Minibinder design against a Bradyrhizobium Imm21 family immunity protein

Target sequence: MTRTGTWIDTTGGPHLLIPFEKLPFWRGIEGWRNHQGPKDQSDYARACRVNTWLGSIVCGDGAAIVFSGDIGDVAWYASDRGDRGHFVQWLGVDDERLIDLALRAPQLRDDLCGADAERLEFKTGTSGVMWLIDASDPGDDLQGNHLTVVLRPGKYLARAVHYESVGLAIVVREIRWMSP

Starting binder, 71 residues: MRRRLTRSERRRIHVIFQEVFLEIRRENPGITSEDADELFEVTAEILDENPDELTPDTVYDRYQERQARRR

Predicted starting complex, target first:
């Protein structure tokens, strides 16, 4: 498995995995910069109240997925077919090549199937294109950082665990295609 | 470097990108995230250069020209 794209940071809050089609509906931190409206009611404030590795959040007439629980940069490690892969959150890694070894480890597969793994079902949009962004950014901010993930359109199962081995501590969020 | 785009212009980028991406994916189911990023950049570039030229056809053609040069 190989990292595609870059690592996405945040300003200390959660990341958001959002279908491309829902980006115009994500307002990020509304009212904060101009002090209009309650800051605790922005899209970002809603995302900040998620304290799990995976959480569903309403966005427009659909949903996005909040990556929370821990702070650290996130990257995408794709399969060759675009129907599964792993989001990896960096908590502390001596060498990035350790991540590829971890993603192949039988212990990680066991952990993801275990009782402590978080699970969440989600759908892509029609395109299958997803963006990973800082939840504080508006979805239509062309100057913000994003990570593009091209998926087979359909329904997915996300599973998340904290994983540690020698020289490595990460959160792994595996996604896997379930159906159209 | 680039002028600040209006919300309407940003929405045009999203709509046209989605239309062209779906066409390209039908032709090439193995399209990558890097390819999608390039298509999005091409869409935004055309809008910034001349909004009147932003159409699915102009985006498709420019994207394919760039792909051909990489071979």

The site combines a helical patch of the target (Phe20 to Pro24), strand residues including Val129, Trp131, Thr148 and Val150, and loops around Ser127 and Asp140. The binder's first helix lays His14 and Phe17 against target Phe20, and Phe21 against target Val129 and Val150. Its second helix contributes Phe40 and hydrogen bonds from Ser33 and Asp37. All structures and binding effects here, however plausible, are computed rather than measured.

Each step makes substitutions in the working design, the best one so far, and is compared with it.

Step 1 changes Gln18 to Asn, Leu22 to Asn, Arg25 to Tyr and Asp37 to Ser: a much worse binder, by prediction. The variant has no reliable pose. The original residues touch target Glu21, Thr126 and Ser127, and hydrogen-bond to target Thr148 and the backbone of Ser127 and Leu151. Shorter side chains and the missing arginine may lose these contacts, but no single substitution can be blamed.

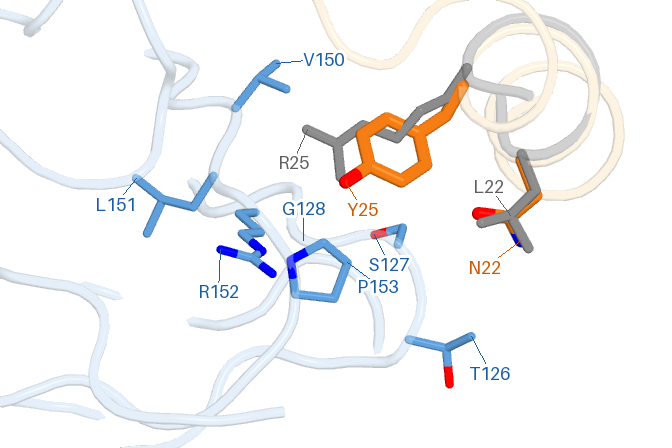
Arg25 to Tyr and Leu22 to Asn, overlaid on the earlier pose near target Thr126, Ser127 and Leu151, with old side chains gray, new ones orange and target residues blue. Dashes in these pictures mark polar contacts in a single prediction; the text counts only contacts that most of the models share.

Step 2, Asp37 to Asn, reads as a large loss in predicted affinity. Asn37, on the second helix, keeps the hydrogen bond to target Thr148 and adds one to target His146, so the contacts do not explain the drop. The negative charge itself may matter, perhaps because a carboxylate is a stronger acceptor than an amide.

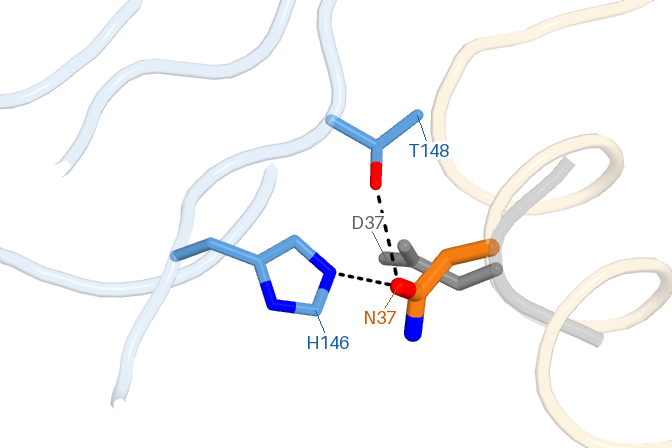
Asp37 to Asn beside target His146 and Thr148.

Step 3 combines His14 to Val, Phe17 to Leu, Arg25 to Leu and Asp37 to Tyr, and is predicted to be strongly unfavorable for binding. No dependable complex emerges. Two rings that cover target Phe20 give way to smaller side chains, and two hydrogen-bonding residues are replaced, any of which could contribute.

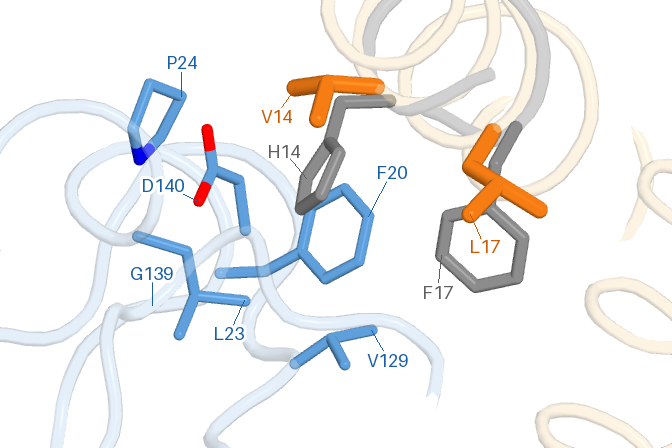
His14 to Val and Phe17 to Leu, overlaid on the earlier pose near target Phe20 and Leu23.

Step 4 takes Arg7 to Val, Phe17 to Ile, Leu22 to His and Phe40 to Tyr: the expected result is a far weaker binder, with an uncertain placement. Removing Arg7 should ease repulsion from target Arg27. However, Phe17 loses its ring beside target Phe20, and Tyr40 brings a hydroxyl to the nonpolar patch of target Phe20, Trp131 and Leu142. These effects cannot be separated.

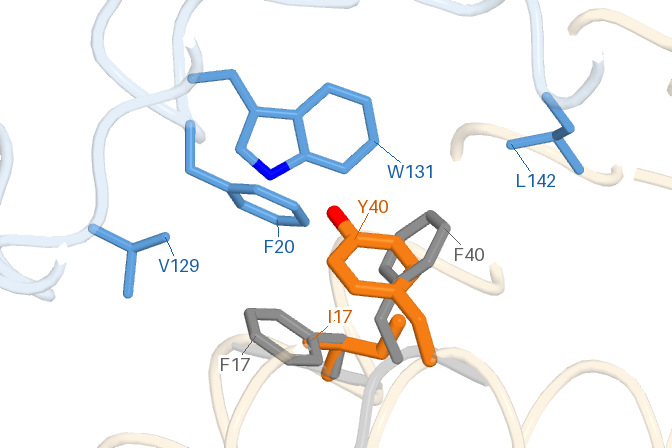
Phe40 to Tyr and Phe17 to Ile, overlaid on the earlier pose near target Phe20, Trp131 and Leu142.

For step 5, Asp37 to Lys, the prediction is a steep loss in affinity, with no trustworthy pose. Lysine is longer, carries the opposite charge and cannot accept a hydrogen bond from target Thr148. Together with step 2, this suggests that the position needs a short acidic side chain.

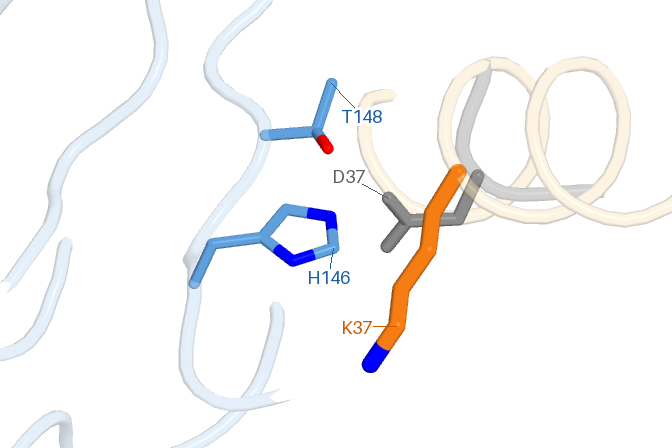
Asp37 to Lys beside target His146 and Thr148.

In step 6, Ser33 to Asn is predicted to favor binding. Asn33, on the second helix, retains the serine's hydrogen bonds to the backbone of target Thr148 and Val150, adds one to target Thr4 and rests against target Val149. A longer side chain that both donates and accepts seems well suited to this strand's exposed backbone. Asn33 joins the working design.

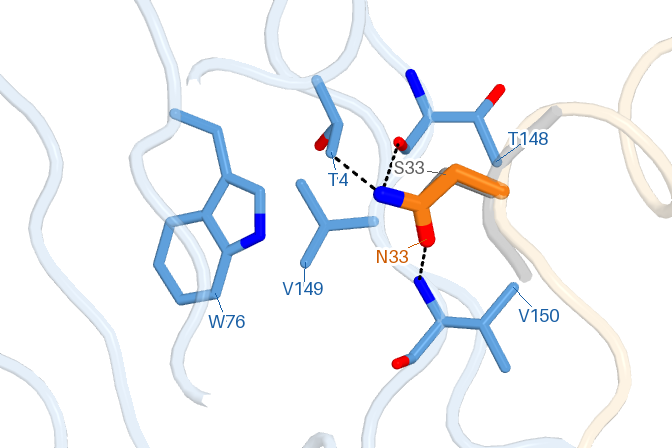
Ser33 to Asn among target Thr4, Thr148, Val149 and Val150.

Step 7 changes Arg10 to Lys, Arg11 to Trp, Asn33 to Phe and Phe40 to Leu: a much poorer binder in the model, which cannot place it with confidence. Phe33 has no side-chain groups to replace the asparagine's hydrogen bonds, and Leu40 offers less surface to target Phe20 and Trp131. The two arginine substitutions may also contribute.

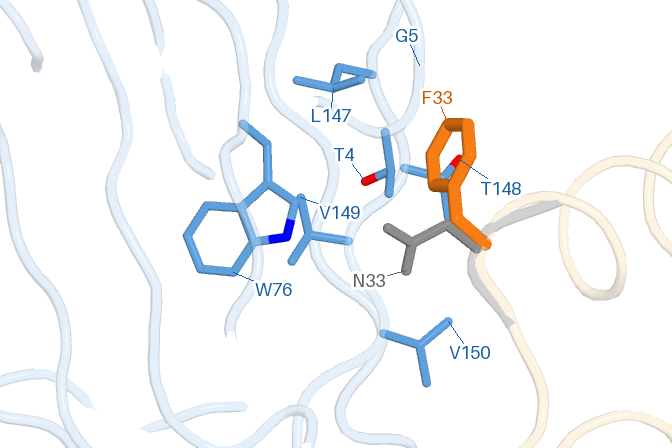
Asn33 to Phe, overlaid on the earlier pose near target Thr4, Thr148 and Val150.

Step 8, His14 to Tyr, comes out as a gain in predicted affinity. Like the histidine, Tyr14 lies against target Phe20 and Leu23, but it also reaches target Pro24 and Asp140 and hydrogen-bonds to the backbone of target Gly139. The larger ring and its hydroxyl appear to bridge the helical patch and the loop. Binder Arg11 also gains a hydrogen bond to the backbone of target Pro24, and binder Ile13 meets target Leu142. Tyr14 is carried forward.

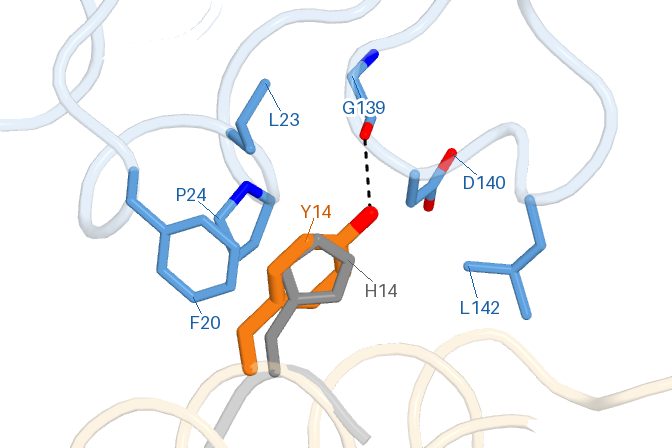
His14 to Tyr among target Phe20, Leu23, Pro24, Gly139 and Asp140.

In step 9, Asn50 to Asp is predicted to be about neutral for binding. Neither residue makes lasting contact with the target from this binder loop, which probably explains the indifference. The working design keeps Asn50.

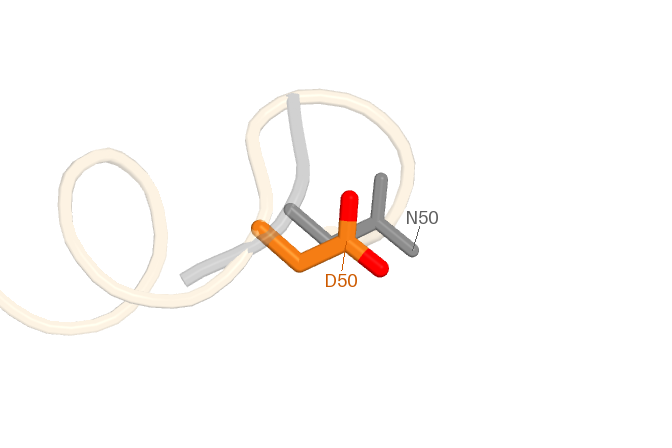
Asn50 to Asp, with no target residue close enough to draw.

Step 10 changes Leu5 to Trp: a worse binder, as modelled. From the binder's opening loop, the leucine only grazes target Leu142, whereas the tryptophan packs against it. Meanwhile, binder Arg11 loses its hydrogen bond to the backbone of target Pro24, so the extra bulk may shift the first helix.

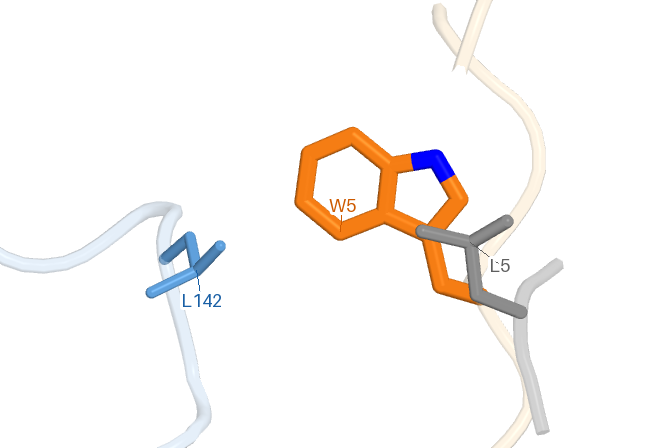
Leu5 to Trp beside target Leu142.

The computed verdict on step 11, Arg12 to Glu, is a large loss in affinity, and the pose becomes unreliable. Arg12 sits on the first helix without steady target contact, so no lost interaction accounts for this. Reversing the charge might disturb the helix or weaken its attraction to the target's acidic residues.

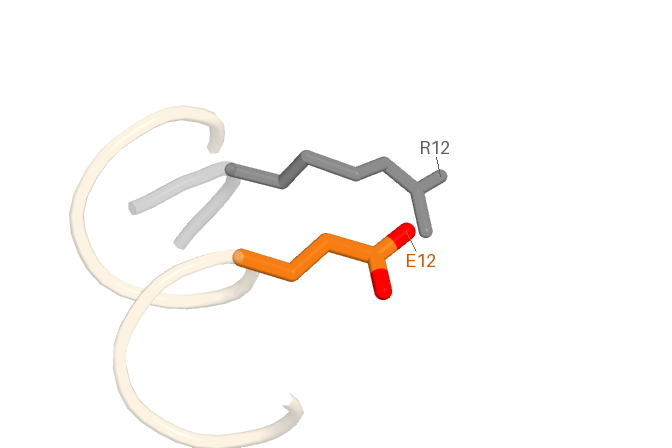
Arg12 to Glu, with no target residue close enough to draw.

Step 12 combines Met1 to Ile, Arg10 to His, Tyr14 to Phe and Asn33 to Asp, and is expected to be very unfavorable for binding. His10 lacks the arginine's salt bridge to target Asp140. Phe14 touches only target Phe20, giving up the hydrogen bond to target Gly139, and Asp33 loses the one to the backbone of target Thr148. Position 1 stays clear of the target. Several polar links vanish together, so their individual costs are unknown.

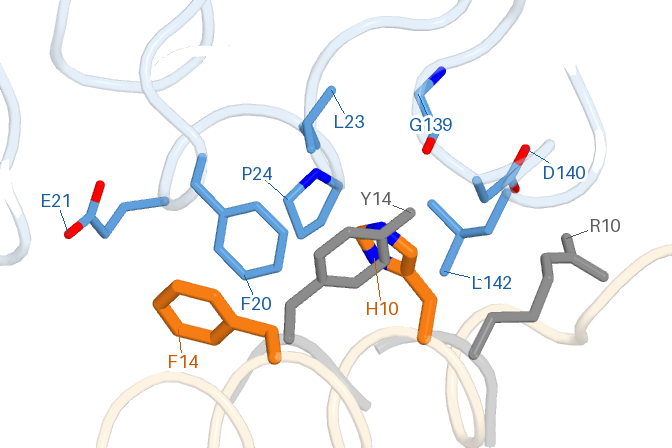
Tyr14 to Phe and Arg10 to His near target Phe20, Pro24, Gly139 and Asp140.

Step 13 changes Phe21 to Leu: a far weaker binder, according to the prediction. The phenylalanine spans target Ser127, Val129 and Val150, while the leucine reaches only Val129. Binder Arg25 and Asp37 also rearrange their contacts. Hydrophobicity alone seems insufficient here, and the ring's breadth probably matters.

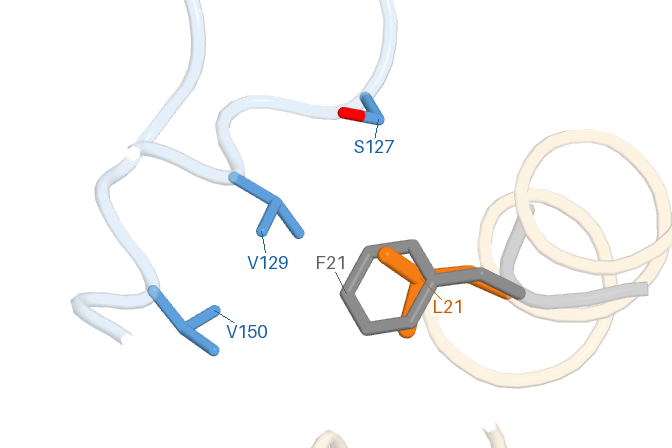
Phe21 to Leu against target Ser127, Val129 and Val150.

Step 14, with Arg11 to Gln, Tyr14 to Gln, Phe21 to His and Arg25 to Glu, reads as a severe drop in modelled affinity. No convincing pose is found. The set puts polar residues at two aromatic packing positions and removes the arginines that bond to the backbone of target Pro24 and Ser127. Any of these could be costly.

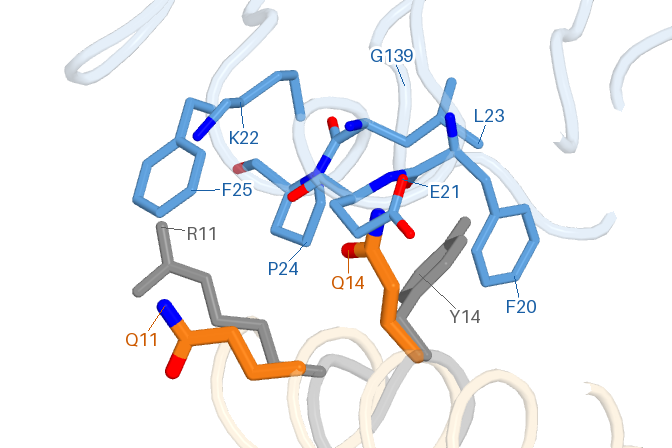
Tyr14 to Gln and Arg11 to Gln, overlaid on the earlier pose near target Phe20, Pro24 and Gly139.

In step 15, Ala36 to Ile is predicted to be highly unfavorable for binding, leaving the placement in doubt. The alanine, on the second helix, just brushes target Thr148 and Val150. A branched side chain may be too big for that gap, pushing neighboring binder Asn33 and Asp37 away from the strand.

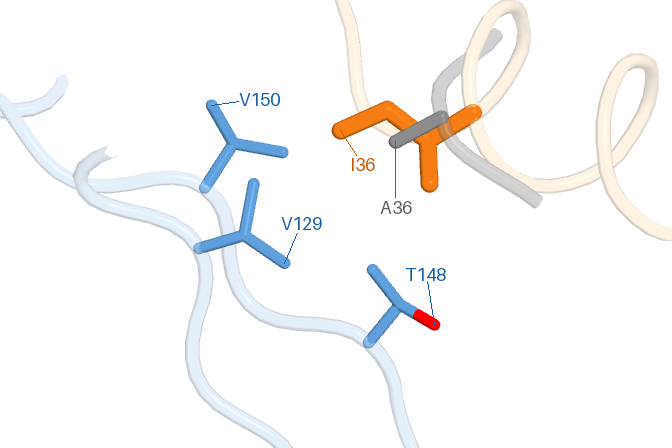
Ala36 to Ile near target Val129, Thr148 and Val150.

Step 16 changes Ile13 to Trp: the model gives a much worse binder. The isoleucine touches target Leu142, and the tryptophan extends to target Phe20 and Trp131 as well. Yet binder Arg7 loses its salt bridges to target Glu30 and Asp140, and binder Arg10 loses its hydrogen bond to that aspartate's backbone. The indole may wedge the helix away from these partners.

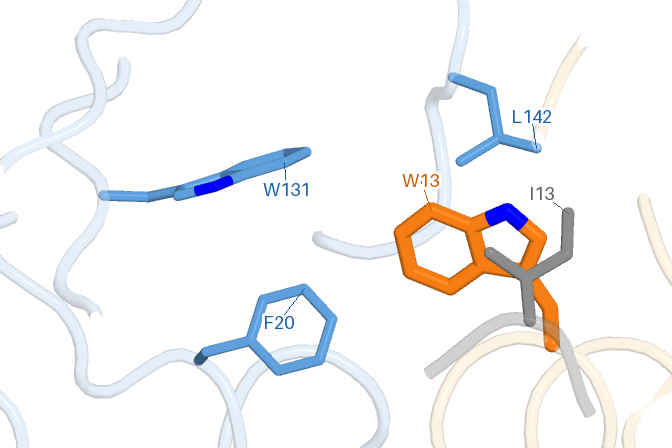
Ile13 to Trp among target Phe20, Trp131 and Leu142.

For step 17, Arg2 to Leu, Gln18 to Leu, Ile31 to Leu and Tyr63 to Trp, the prediction is a gain in affinity. Leu18 gives up a hydrogen bond to target Glu21 but packs against both that residue and target Phe20, plausibly enlarging the nonpolar contact. Position 31 still only skims target Val150, and positions 2 and 63 make no steady contact. Binder Arg10 loses its salt bridge to target Asp140, while binder Arg7 and Arg11 settle against that residue. The gain belongs to the set, and all four substitutions are kept.

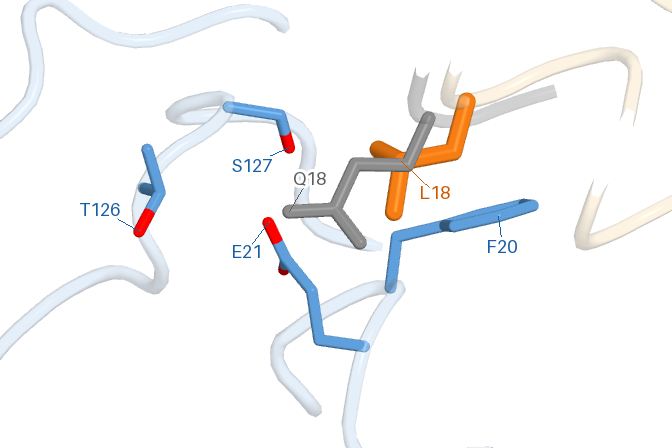
Gln18 to Leu near target Phe20 and Glu21.

This design is the best overall, with a confidently modelled interface and far better predicted binding than the start. It carries Leu2, Tyr14, Leu18, Leu31, Asn33 and Trp63.

Final sequence: MLRRLTRSERRRIYVIFLEVFLEIRRENPGLTNEDADELFEVTAEILDENPDELTPDTVYDRWQERQARRR

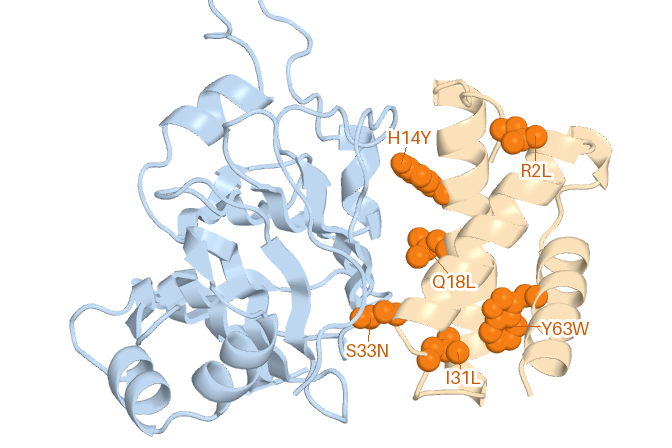
The final complex, with the target pale blue, the binder pale orange and side chains that differ from the start as orange spheres.

The predictions favor a binder with an aromatic center and well-matched polar edges. Tyr14 covers target Phe20 through Pro24 and bonds to the Gly139 backbone, while Phe21 spans target Val129 and Val150. Phe17, Leu18 and Phe40 also gather around target Phe20, though none is tested alone. Along the target's Thr148 strand, the preference is for an amide at binder position 33, a small residue at 36 and aspartate at 37. In the final model, binder Arg7 and Arg11 pair with the target's acidic residues, and Arg25 holds the backbone of target Ser127.

The predictions argue against removing the charge at binder position 37, reversing it at 12, shrinking Phe21, or adding bulk at 5, 13 or 36. Extra packing appears to be a poor trade when it unsettles nearby polar contacts.